# Substitutions in a nanobody designed against a glutaredoxin

The target was a glutaredoxin from Eubacteriales.

Target sequence: MEIILFEYPGCPYCRQAERIIKQLKEEHPEYQNIEITVIDEVEHPEIADQYQYYYTPCFFKDRTKLYEADPSWSEGEVKEKLNRMFQELAK

Starting nanobody, numbered sequentially along its chain: QVQLVESGGGLVQTGGSLRLSCAASGRTFDINSMGWFRQAPGKEREFVSSILLSSGITFYANSVKGRFTISRDNAKNTVYLQMNSLKAEDTAVYYCAASWGFLTEKHANGPGPYWGQGTQVTVSS

Predicted starting complex, target first:
């Protein structure tokens, strides 16, 4: 099972997501073994172009999009959505 | 509620240069990237160049690398496209775009960007 995260350097929502994921892994030991491969879309456009998404952070399992950032979400909403993603991945 | 106004288009001979400007106004504090796209008659709109406003990281379509340079003036909420060594195939309407995210090729026909009205660039031989 491969989980891919697309981001770019200095992405504010990517940094927000990183902080939240650290919290979720501290709160949920079962999330600790979920490995995420980070792809910089600026450095690797040839990889990013193979996936259908518009905004970062964006998570995929294989070719299925799990999460794509939305600027309307509060930090609490982001945490809830990321927690649901990790719950599914931990099954 | 972001408005983009392009300027600097015109008619130029092959090998010539033009400098496009795009001024953003309105609620610009959410904008993290600005860039340029172009559309030639009978073709789909395509990506030309973009810049991340916070870091200054730039990105270019392969067709314009080495000839075009994007730059920014954050104090004026303005980006510029310096176009050198112009070719007939550069003839198009050039659109400024702005987004809360990083602008790439995917945004030419995708959701999310604010768009200007466009400025015509015509390169004659």
């Amino acid at each position: 099972m491969e989980i891919i995260l697309f981001e770019y350097p200095g992405c504010p929502y990517c940094r927000q997501a990183e902080r939240i994921i650290k919290q979720l892994k501290e709160e949920h030991p079962e999330y600790q073994n979920i490995e995420i491969t980070v792809i910089d879309e600026v450095e690797h456009p040839e990889i990013a172009d193979q996936y259908q998404y518009y905004y970062t952070p964006c998570f995929f399992k294989d070719r299925t999009k799990l999460y794509e950032a939305d600027p309307s979400w509060s930090e609490g909403e982001v945490k809830e959505k990321l927690n649901r993603m990790f719950q599914e991945l931990a099954k | 509620q972001v408005q983009l106004v392009e300027s600097g288009g015109g008619l130029v001979q092959t090998g010539g240069s033009l400098r496009l400007s795009c001024a953003a106004s309105g609620r610009t504090f959410d904008i993290n990237s600005m860039g340029w796209f172009r559309q030639a008659p009978g073709k789909e709109r395509e990506f030309v160049s973009s810049i991340l406003l916070s870091s200054g990281i730039t990105f270019y379509a392969n067709s314009v690398k080495g000839r075009f340079t994007i730059s920014r003036d954050n104090a004026k909420n303005t980006v510029y496209l310096q176009m050198n060594s112009l070719k007939a195939e550069d003839t198009a309407v050039y659109y400024c775009a702005a987004s809360w995210g990083f602008l790439t090729e995917k945004h030419a026909n995708g959701p999310g960007p604010y768009w200007g009205q466009g400025t015509q660039v015509t390169v004659s031989s």

Every structure and binding outcome here was computed, and none was measured.

Step 1. The binder substitution S99M, in the CDR3 loop, was predicted to bind worse than the starting design. Serine had only grazed target Y55. With the longer methionine, the model could not place the binder reliably, so there were no new contacts to explain the loss.

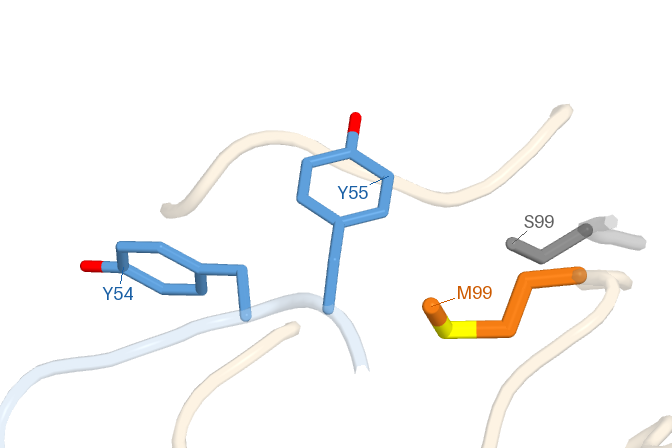
Binder S99M beside target Y54 and Y55, with the old side chain gray, the new one orange and target residues blue. Each close-up shows one of several predicted models, with close polar atoms joined by dashes; a bond that most other predictions lack is treated as absent in the text.

Step 2. N32I in CDR1 and F59V in CDR2 together left the prediction about level with the start. Isoleucine packed against target Y13, where asparagine had only brushed target Y8 and P12. Valine lost phenylalanine's faint contact with target V42. Neither substitution was kept.

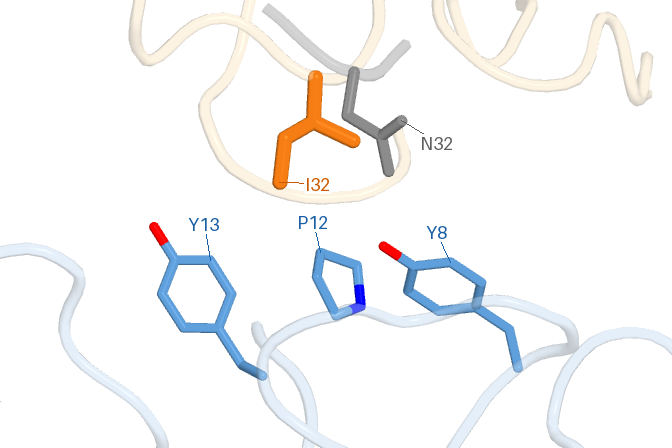
Binder N32I with target Y8, P12 and Y13.

Step 3. With F102R in CDR3, the modelled interaction got stronger. Phenylalanine had rested against target Y8 and V42. Arginine still lay against Y8, but also packed against target E41 and formed a salt bridge with it. That charge pairing probably explained the gain. Elsewhere, binder S99 gained a hydrogen bond to target Y55, while binder P111 lost its backbone bond to Y55 and binder K106 its bond to the target Y53 backbone. This became the best design so far.

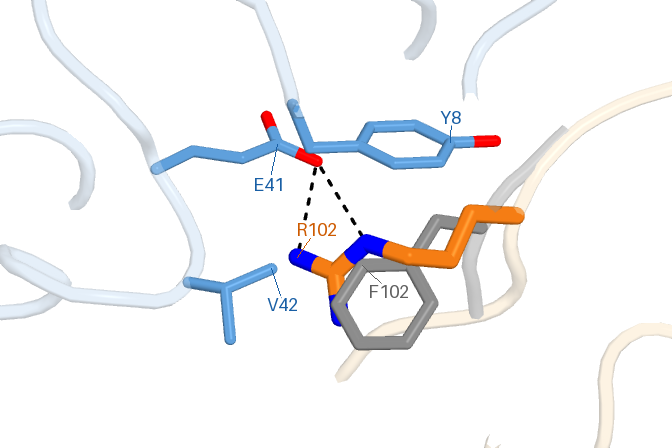
Binder F102R with target Y8, E41 and V42.

Step 4. S99K with H107F came out behind the best design so far in the prediction. Serine had hydrogen-bonded to target Y55, while histidine had bonded to the backbone of target Y54 and packed against both tyrosines. Phenylalanine's ring cannot make that bond, which may have mattered, but no dependable complex emerged and lysine could equally have been responsible.

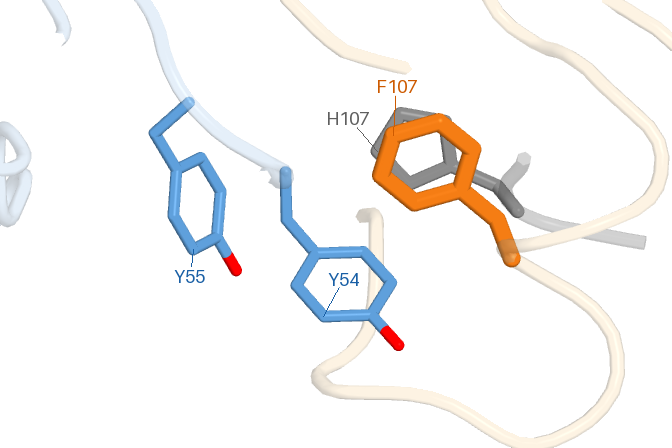
Binder H107F with target Y54 and Y55.

Step 5. The combination of F59I, G101A, G110S and P111A was far less likely to bind, by the model. Binder F59 had packed against target V42 and binder P111 against target Y54, while the glycines skimmed target Y55 and Y54. The variant's placement was uncertain. Replacing two glycines and a proline may have reshaped CDR3.

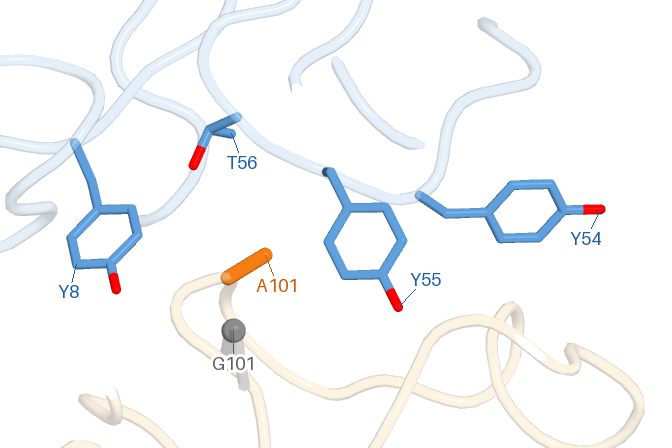
Binder G101A with target Y8, Y54, Y55 and T56.

Step 6. S99M, now added to the design carrying R102, underperformed in silico. Methionine packed against target Y55 in place of serine's hydrogen bond, and the binder shifted. Among other changes, binder R102 gained a salt bridge to target D49 but left target Y8, binder W100 came off target A69, and binder K106 lost its bond to the target A48 backbone. In these surroundings, the longer side chain seemed to fit only by displacing other contacts.

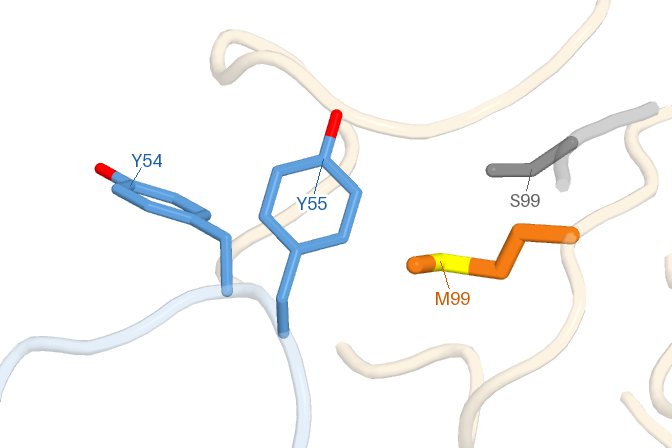
Binder S99M with target Y54 and Y55.

Step 7. The modelled interaction got weaker with N32S and G101T. The new serine lightly touched target Y8 and G10 through P12, where asparagine had no stable partner, and threonine pressed against target Y55, which glycine had only grazed. New contacts appeared, including a hydrogen bond from binder D30 to target Y13. They apparently did not make up for those lost by binder F59, S99 and R102 with target V42, Y55 and Y8, respectively.

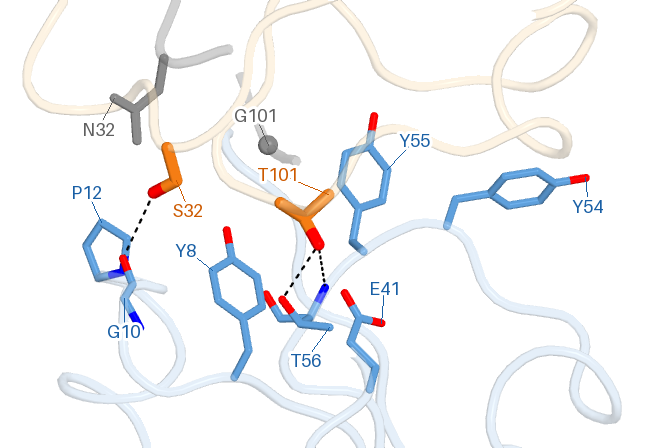
Binder G101T and N32S with target Y8, G10, P12, E41, Y54, Y55 and T56.

Step 8. F59R and H107K together were predicted to bind much worse. Two rings, one against target V42 and the other against target Y54 and Y55, gave way to flexible, positively charged chains. These may have suited the largely nonpolar surfaces poorly, though the model found no convincing arrangement to inspect.

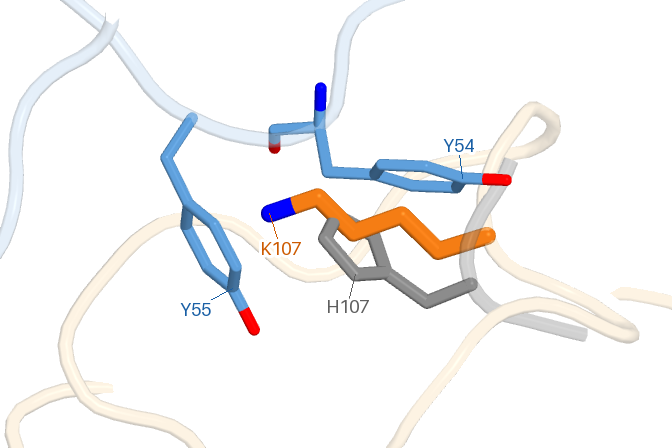
Binder H107K, overlaid on the earlier design's pose, with target Y54 and Y55.

Step 9. L52P, F59Y, R102G and G110D came out far behind in the prediction. The binder had no well-defined position. Glycine removed the side chain that had paired with target E41 and covered target Y8, a plausible cost, but one that could not be separated from the other three substitutions.

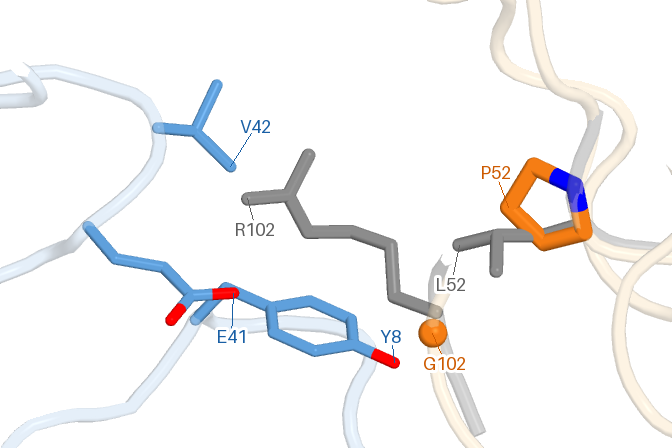
Binder R102G and L52P, overlaid on the earlier design's pose, with target Y8, E41 and V42.

Step 10. A variant with W100R, G101M, K106F and G112P underperformed badly in silico. Tryptophan had spanned target Y13, Y55, A69 and P71. Lysine had hydrogen-bonded to the target backbone at A48 and Y51, which phenylalanine's side chain cannot do. Both anchors were altered along with two flexible glycines, and no trustworthy structure showed which mattered most.

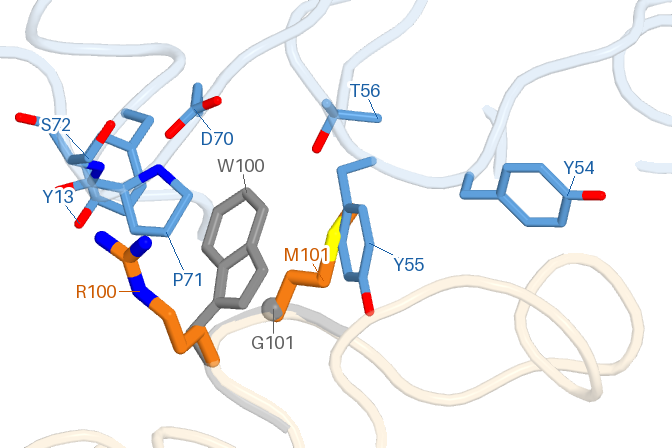
Binder W100R and G101M, overlaid on the earlier design's pose, with target Y13, Y54, Y55 and P71.

Step 11. Pairing S99M with H107S made the design much less likely to bind, by the model, which could not settle on a complex. A serine at binder position 107 was probably too short to reproduce histidine's packing against target Y54 and Y55, and methionine gave up the hydroxyl that had bonded to Y55.

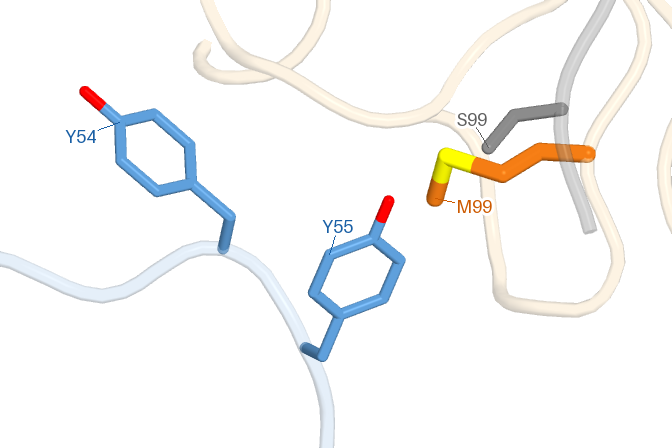
Binder S99M near target Y54 and Y55.

Step 12. With N32M and S99Y, the modelled interaction became far weaker. No reliable placement was found. Since asparagine had held no lasting contact, crowding from a bulky tyrosine beside target Y55 was a reasonable but untested explanation.

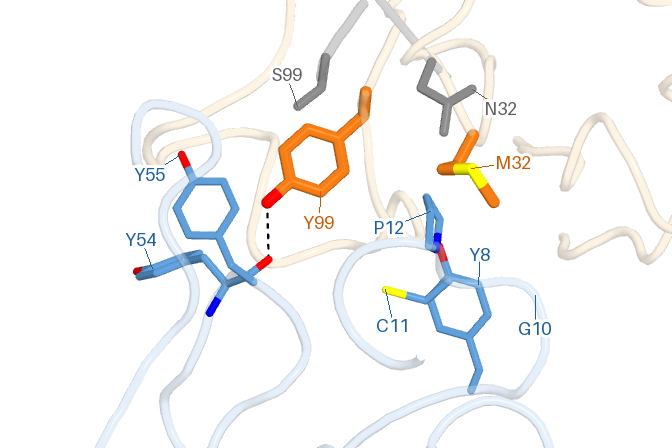
Binder S99Y and N32M with target Y8, G10, C11, P12, Y54 and Y55.

Step 13. W100V alone was predicted to bind far worse. Tryptophan's broad ring system had lain across target Y13, Y55, A69 and P71, and with the small valine the binder's position became uncertain. This design appeared to depend heavily on that packing.

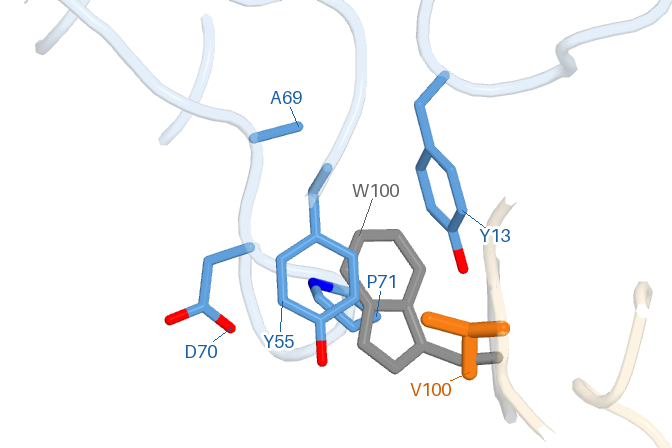
Binder W100V with target Y13, Y55, A69, D70 and P71.

Step 14. The single substitution R102Y fell far behind in the prediction. Arginine had packed against target Y8 and paired with target E41, whereas tyrosine yielded no credible complex. Its lack of a positive charge was a likely cause, though perhaps not the only one, since phenylalanine had packed here at the start.

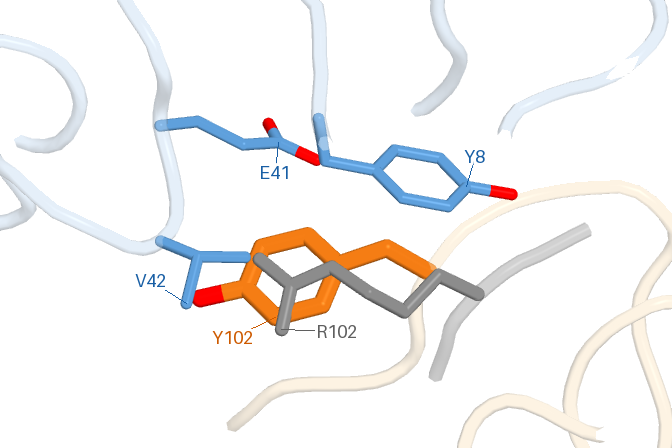
Binder R102Y with target Y8, E41 and V42.

Step 15. N32I with E105K outperformed the best design so far by a wide margin in silico. Neither old residue had a consistent contact in that design. Isoleucine now packed against target P12 and Y13, and lysine formed a salt bridge with target D49. In the starting design, binder E105 had sat near that same acid, so reversing the charge plausibly suited the site. Binder R102 also picked up target V42, and the hydrogen bond to target Y55 passed from binder S99 back to the P111 backbone. The level result for N32I in step 2 hinted that lysine mattered more, but neither was tested alone. Both were carried forward.

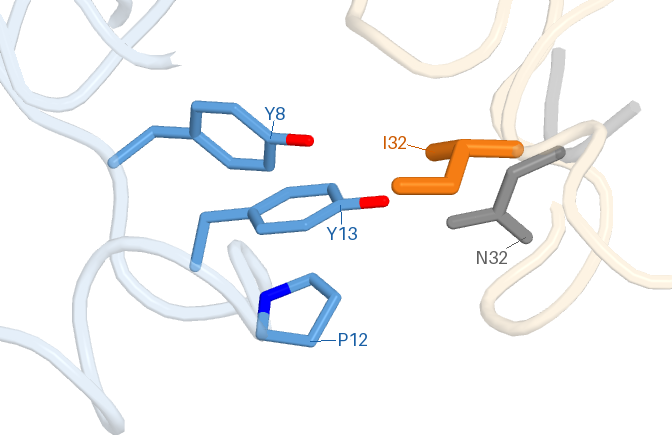
Binder N32I near target Y8, P12 and Y13.

Step 16. F59Y, S99M, W100V and P111Y together came out ahead in the prediction. Binder Y59 and Y111 preserved the packing against target V42 and Y54, respectively, and binder N109 gained a hydrogen bond to Y54. Valine held only target P71, while methionine packed against target Y55, which lost its contacts with binder positions 100, 107 and 111. S99M and W100V had each hurt alone, so the smaller valine may have made room for methionine. The contacts added in step 15 could also have made the pair tolerable. All four were kept in the new best design so far.

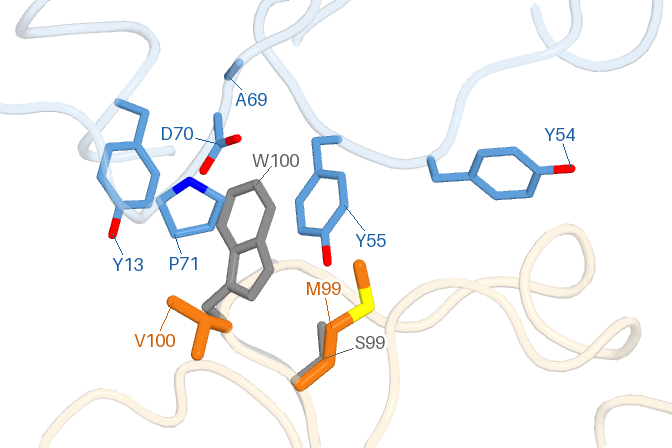
Binder W100V and S99M with target Y13, Y54, Y55, A69, D70 and P71.

Step 17. Y59F, R102W, T104S and Y111P left the design far less likely to bind, by the model. The restored phenylalanine and proline still met target V42 and Y54, and tryptophan covered target Y8, E41 and V42, but the salt bridge to E41 was gone. Serine lost threonine's slight touch on E41, and binder N109 lost its bond to Y54. Packing seemed a poor replacement for the polar contacts, although no substitution was isolated.

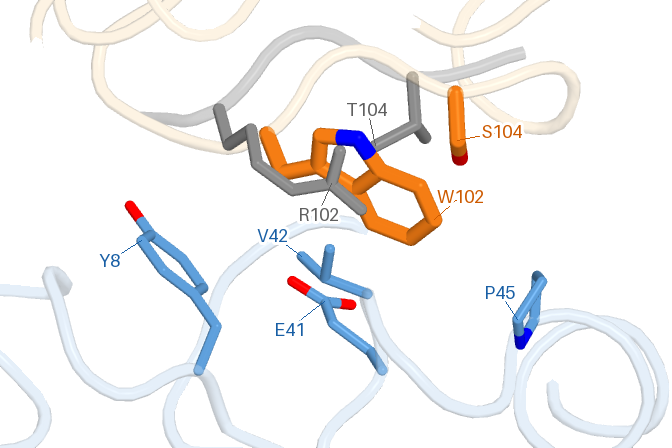
Binder R102W and T104S with target Y8, E41, V42 and P45.

The best design overall came from step 16 and carried N32I, F59Y, S99M, W100V, R102 in place of F102, E105K and P111Y. It was predicted to bind far better than the start, with a confidently modelled interface.

Final sequence: QVQLVESGGGLVQTGGSLRLSCAASGRTFDIISMGWFRQAPGKEREFVSSILLSSGITYYANSVKGRFTISRDNAKNTVYLQMNSLKAEDTAVYYCAAMVGRLTKKHANGYGPYWGQGTQVTVSS

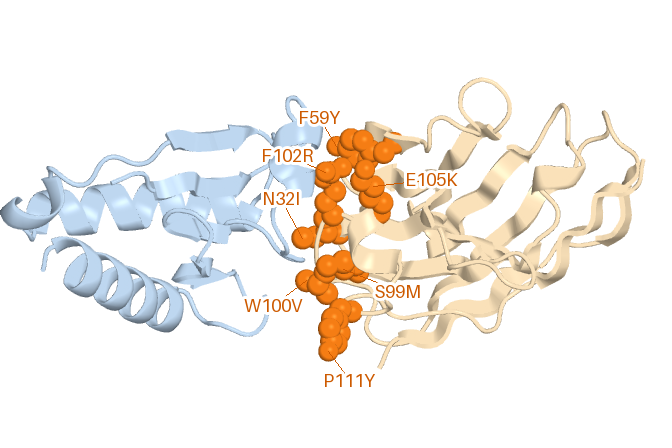
The final complex, with the target pale blue, the binder pale orange and side chains that differ from the start as orange spheres.

The predictions favored positive side chains facing two target acids: binder R102 at E41 and binder K105 at D49. Arginine had the cleanest support, since single substitutions put it ahead of both phenylalanine and tyrosine. Binder K106 and H107 supplied hydrogen bonds to the target backbone at A48, Y51 and Y54. Around them, the model favored nonpolar or aromatic packing, with binder I32, Y59, M99, V100 and Y111 against target Y13, V42, Y55, P71 and Y54, respectively.

The predictions argued against removing the charge at binder position 102, and against replacing K106, H107 or the CDR3 glycines, although those were only changed alongside other residues. Binder positions 99 and 100 were best judged together. Serine with tryptophan was accommodated, as was methionine with valine in the final design, but either substitution alone weakened predicted binding in the earlier designs.